Biochemist: The target is an RNA-binding S4 domain-containing protein from unclassified Betaproteobacteria: MPEKDDPRVRLDKWLYAARFYKTRTIAAQAIESGRARVDDQRVKPSYAVKAGTRITLSKDSLVWKVEVTAVSDKRGPASEAARLYRESTESAAVREEEIAKRKAVAASAPRTSGRPTKRDRRKLHSFFEKN

The starting minibinder is: SPELRRERRWMQRVIREFERVGPENFDHSLQLDLLRDLIDYLERPMAGDARARETARAMRILYNMFLNDRVSSSEAIDYLRNFARVVRQLL

Where do they meet?

Structural biologist: The binder's first two helices face the target around Q29, S33, R35 and D60. Its third and fourth cover the target's C-terminal helix, including R121, L124, F127 and F128. All structures here are computer models, and their binding effects are predicted, not measured.

Biochemist: Take D to F at binder position 27, H to R at 28 and R to S at 85.

Structural biologist: D27 rests against target I26, H28 grazes target D60, and R85 hydrogen-bonds to the target's N131 backbone. The predicted effect is negative. None of the replacements holds a contact, and the binder shifts, losing interactions with target Q29, S33 and K59, which may explain the decline.

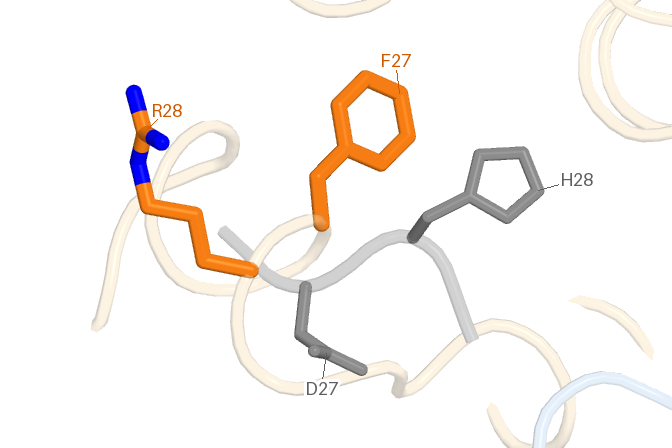
D27F and H28R, with the old binder overlaid on the new pose; close-ups show old side chains gray, new ones orange and target residues blue, though none is near enough here. Dashes in these pictures mark polar contacts in a single prediction; some don't hold up in repeat predictions, and the text doesn't count them.

Biochemist: What about L to A at 32, R to H at 51 and Y to R at 63?

Structural biologist: Their target partners are D60, N131 and S61, respectively. The predicted effect is neutral. Histidine preserves the hydrogen bond to N131, while the other contacts fade, suggesting they contribute little.

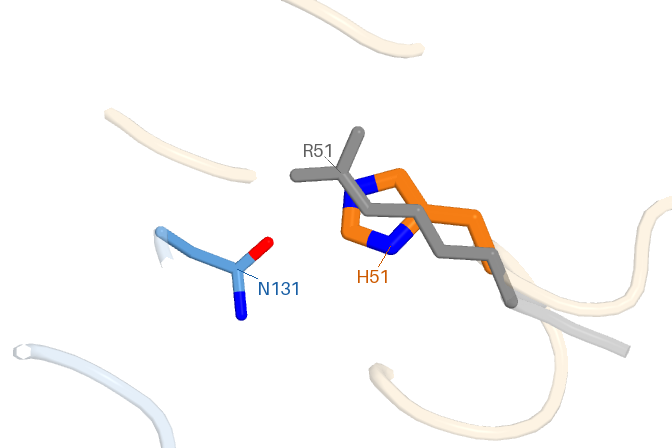
R51H beside target N131.

Biochemist: And A to R at 58, R to L at 70 and E to R at 75?

Structural biologist: A58 touches target F127, R70 engages target G114, T117 and R121, and E75 forms a salt bridge with that arginine. Predicted binding hardly moves. L70 loses its hydrogen bonds and R75 faces a like charge, but R58 bonds to the target's K123 backbone, perhaps compensating.

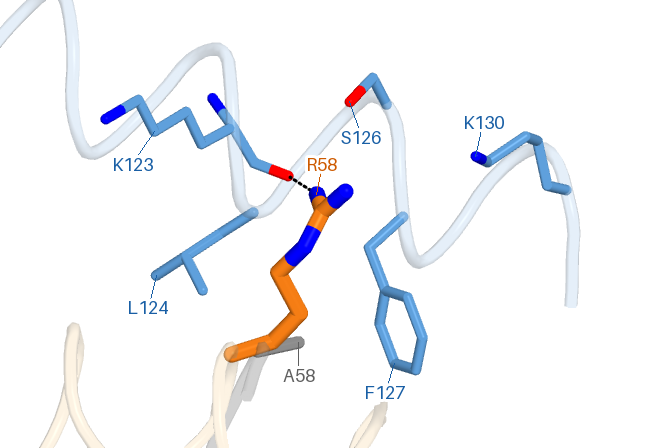
A58R near target K123, F127 and K130.

Biochemist: Suppose we change D to A at 27, R to M at 70 and Y to H at 79?

Structural biologist: D27 and R70 have the partners just described, and Y79 lies against target L124 and F128. No real change is predicted. A27 and H79 retain their contacts, and M70 still bonds to target R121 through its backbone, which needs no particular side chain.

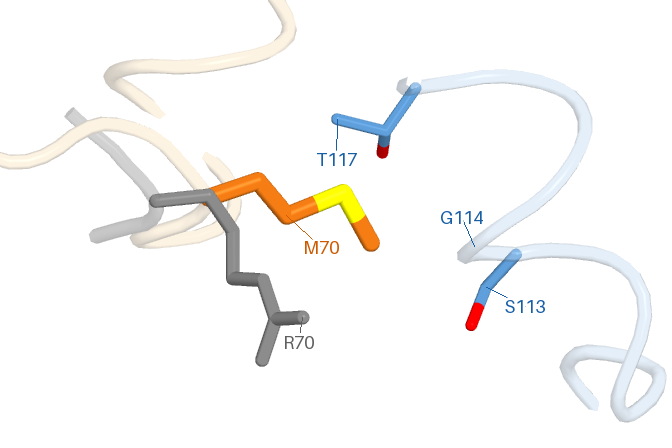
R70M near target S113, G114 and T117.

Biochemist: How about F to W at 26, D to E at 27 and R to Q at 85?

Structural biologist: The first two border target I26, and R85 bonds to target N131. This mutant's predicted effect is neutral. W26 and Q85 make no lasting contact, while the longer E27 reaches target K22. The original contacts seem dispensable.

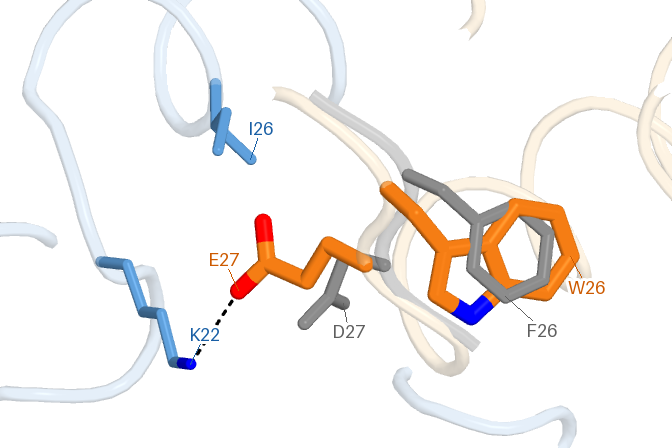
D27E and F26W near target K22 and I26, with the old binder overlaid on the new pose.

Biochemist: What happens with L to F at 30 and L to Q at 34?

Structural biologist: L30 sits against target Q29 and A30, and L34 brushes target S33. Binding is predicted to stay similar. F30 trades A30 for target I26, and Q34 skims target R35, so there seems to be room for a ring at 30 without any benefit.

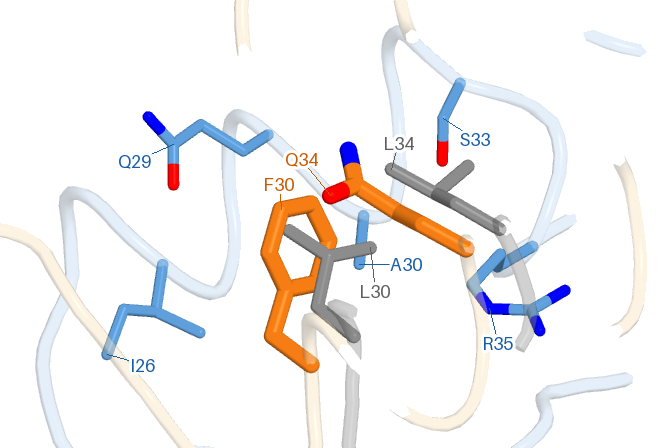
L30F and L34Q among target I26, Q29, A30, S33 and R35.

Biochemist: And E to Q at 17, D to N at 37 and E to L at 75?

Structural biologist: E17 hydrogen-bonds to target Q29, while D37 and E75 pair with target R35 and R121. The predicted effect is negligible. Those bonds go, but L75 leans on R121, and binder S29 and D33 gain hydrogen bonds that may offset the loss.

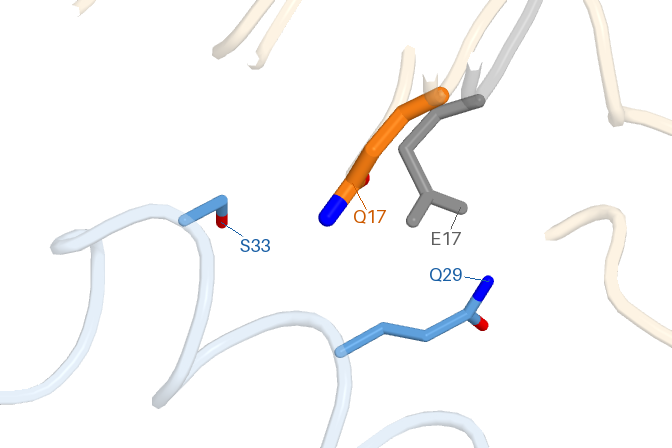
E17Q near target Q29 and S33.

Biochemist: Consider R to F at 13, D to M at 27 and N to V at 82.

Structural biologist: R13 forms a salt bridge with target E32, D27 meets target I26, and N82 touches target F128. These mutations are predicted to weaken binding. The mutant cannot be placed reliably, so its contacts and the cause remain uncertain.

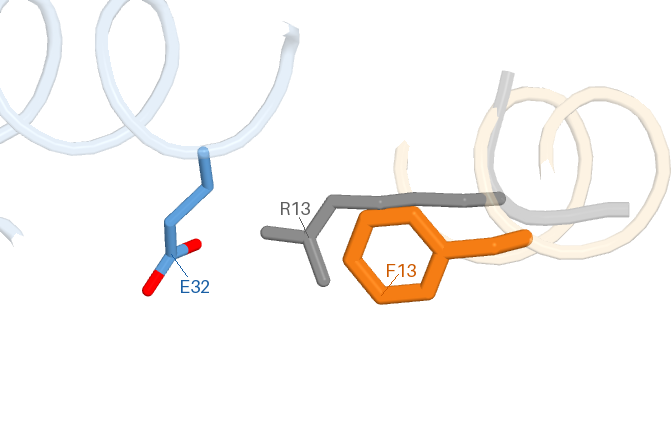
R13F near target E32, with the mutant overlaid on the earlier design's pose.

Biochemist: What of R to N at 13, L to Y at 30 and L to H at 32?

Structural biologist: The original residues contact target E32, Q29 and A30, and D60, respectively. Predicted binding is essentially unchanged. N13 loses the salt bridge and H32 only brushes D60, but Y30's hydroxyl can bond to Q29. That salt bridge appears replaceable.

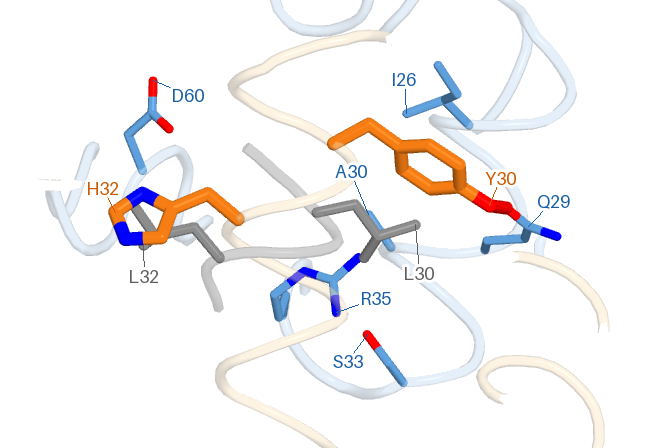
L30Y and L32H near target I26, Q29, A30 and D60.

Biochemist: Take W to Q at 10 and H to K at 28.

Structural biologist: W10 rests on target S33, and H28 lightly touches target D60. The predicted effect is positive, making this the best design so far, and both mutations carry forward. Q10 hydrogen-bonds to the S33 backbone, while K28 has no stable partner. An amide plausibly suits this polar spot better than a bulky ring, though neither mutation is tested alone.

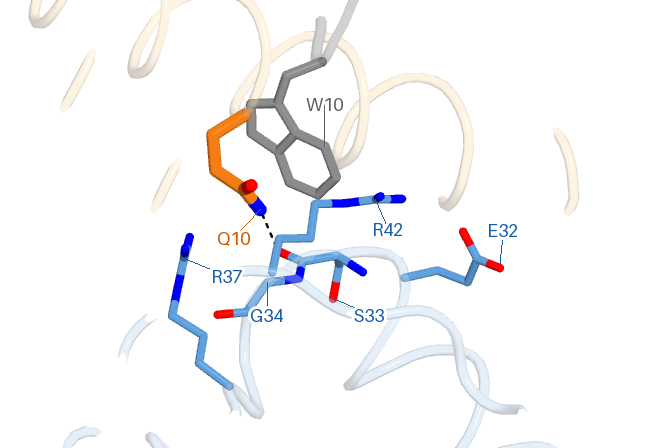
W10Q near target E32, S33, G34 and R42.

Biochemist: On that background, what about I to H at 61 and N to S at 68?

Structural biologist: I61 nestles among target D120, K123 and L124, whereas N68 has no regular partner. The predicted effect is neutral. H61 adds a hydrogen bond to D120, and S68 one to target T117. Such bonds may merely replace bonds to water.

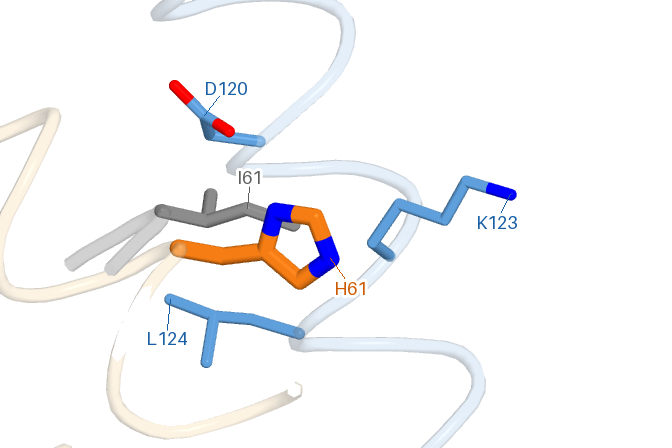
I61H among target D120, K123 and L124.

Biochemist: And I to Y at 61, E to D at 75 and R to S at 85?

Structural biologist: I61 occupies that same niche, E75 pairs with target R121, and R85 bonds to target N131. Little change is predicted. Y61 loses target L124 and S85 loses N131, while D75 keeps the salt bridge. Binder L62 now reaches L124, possibly filling in.

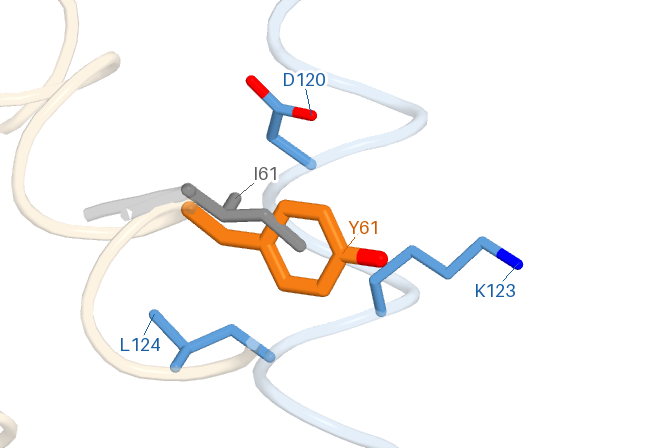
I61Y beside target D120, K123 and L124.

Biochemist: What about V to F at 14 and F to V at 83?

Structural biologist: V14 skims target S33, and F83 fits against target L124, F127 and F128. The pair is predicted to weaken binding. F14 holds no contact, and V83 only grazes F128. Valine is probably too small for that hydrophobic patch, although position 14 may contribute.

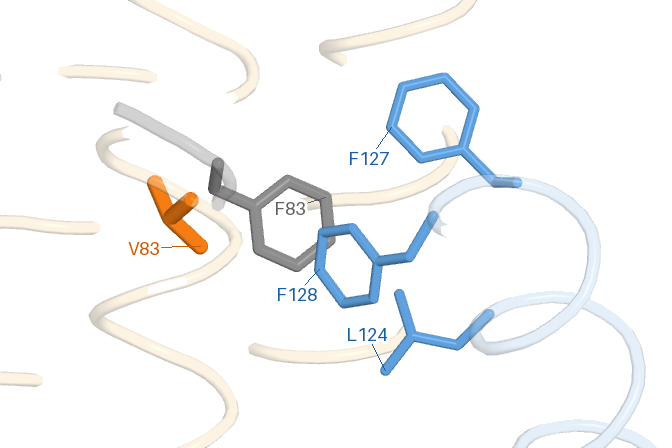
F83V facing target L124, F127 and F128.

Biochemist: And V to L at 14 with Y to F at 79?

Structural biologist: V14 lies at the edge of target S33, and Y79 covers target L124 and F128. Here the predicted effect is negative. Both replacements keep those contacts, which leaves no obvious cause. As with F14, however, binder R13 loses target R42 and binder L34 loses S33, hinting that extra bulk at 14 disturbs its neighbors.

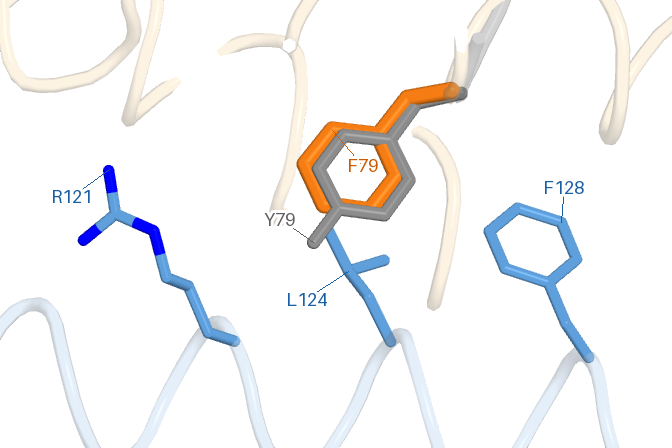
Y79F near target R121, L124 and F128.

Biochemist: How about E to I at 17, Y to V at 63 and S to A at 73?

Structural biologist: E17 bonds to target Q29 but sits near the target's acidic E32. Y63 and S73 have no persistent contacts in this background. The mutant is predicted to strengthen binding greatly and becomes the best design so far, with all three mutations kept. I17 lies against Q29, while V63 and A73 remain without partners. Relief of repulsion may help, but the earlier Q17 mutant also lacked that charge and showed no gain. Isoleucine's nonpolar surface, or the other mutations, could matter too.

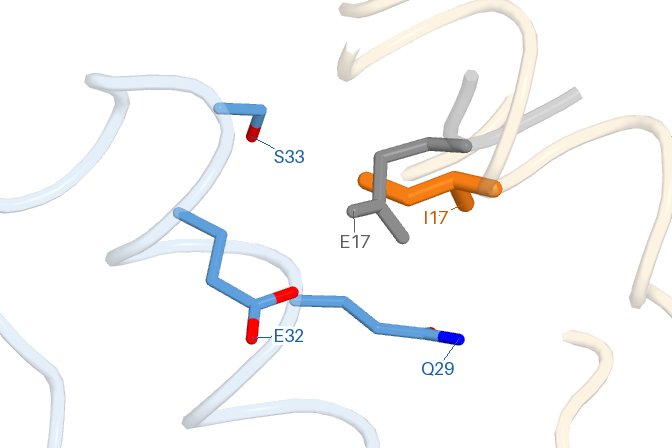
E17I near target Q29, E32 and S33.

Biochemist: Then A to E at 58 and F to K at 83?

Structural biologist: A58 touches target F127, and F83 spans target L124, F127 and F128. The predicted effect is strongly negative. E58 stays against F127, but K83 leaves the patch and just reaches target N131, while binder E54 and T55 lose F127. Charges probably suit this hydrophobic surface poorly. Since a mutant with R58 was tolerated and one with V83 was not, I suspect the lost phenylalanine most.

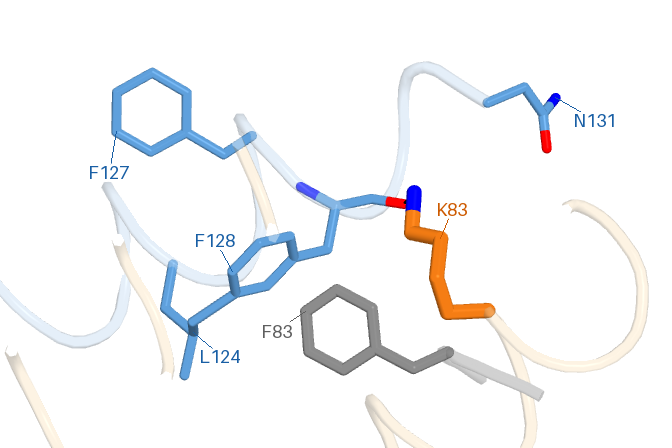
F83K near target L124, F127, F128 and N131.

Biochemist: Which design is best overall?

Structural biologist: The one with Q10, I17, K28, V63 and A73, confidently modelled and predicted to bind far more strongly than the start: SPELRRERRQMQRVIRIFERVGPENFDKSLQLDLLRDLIDYLERPMAGDARARETARAMRILVNMFLNDRVSASEAIDYLRNFARVVRQLL

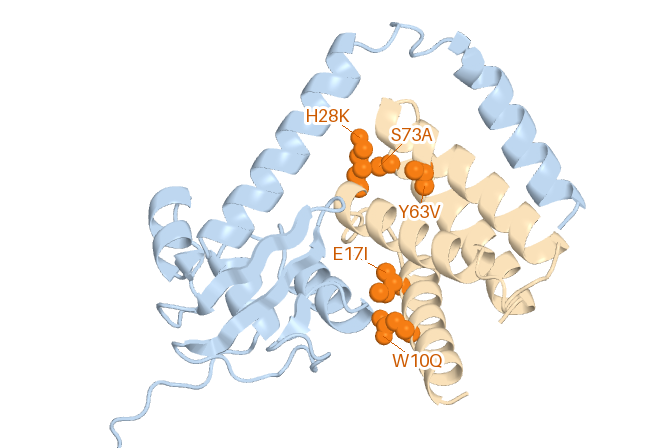
The final complex, with the target pale blue, the binder pale orange and the changed side chains as orange spheres.

Biochemist: So what does this target want?

Structural biologist: The predictions favor hydrophobic cover for target L124, F127 and F128, from binder F83, Y79, A58 and V86, with I61 alongside. At the other patch, they favor an amide at binder position 10 for the target's E32 and S33 backbone, and a nonpolar residue at 17 against target Q29, though both arrived with other mutations. Binder D33 and D37 pair with target R35, and E75 with target R121, but the salt bridges at 37 and 75 look dispensable, and extra hydrogen bonds do not guarantee a gain. The predictions argue against a small or charged residue at 83 and, more tentatively, anything larger than valine at 14.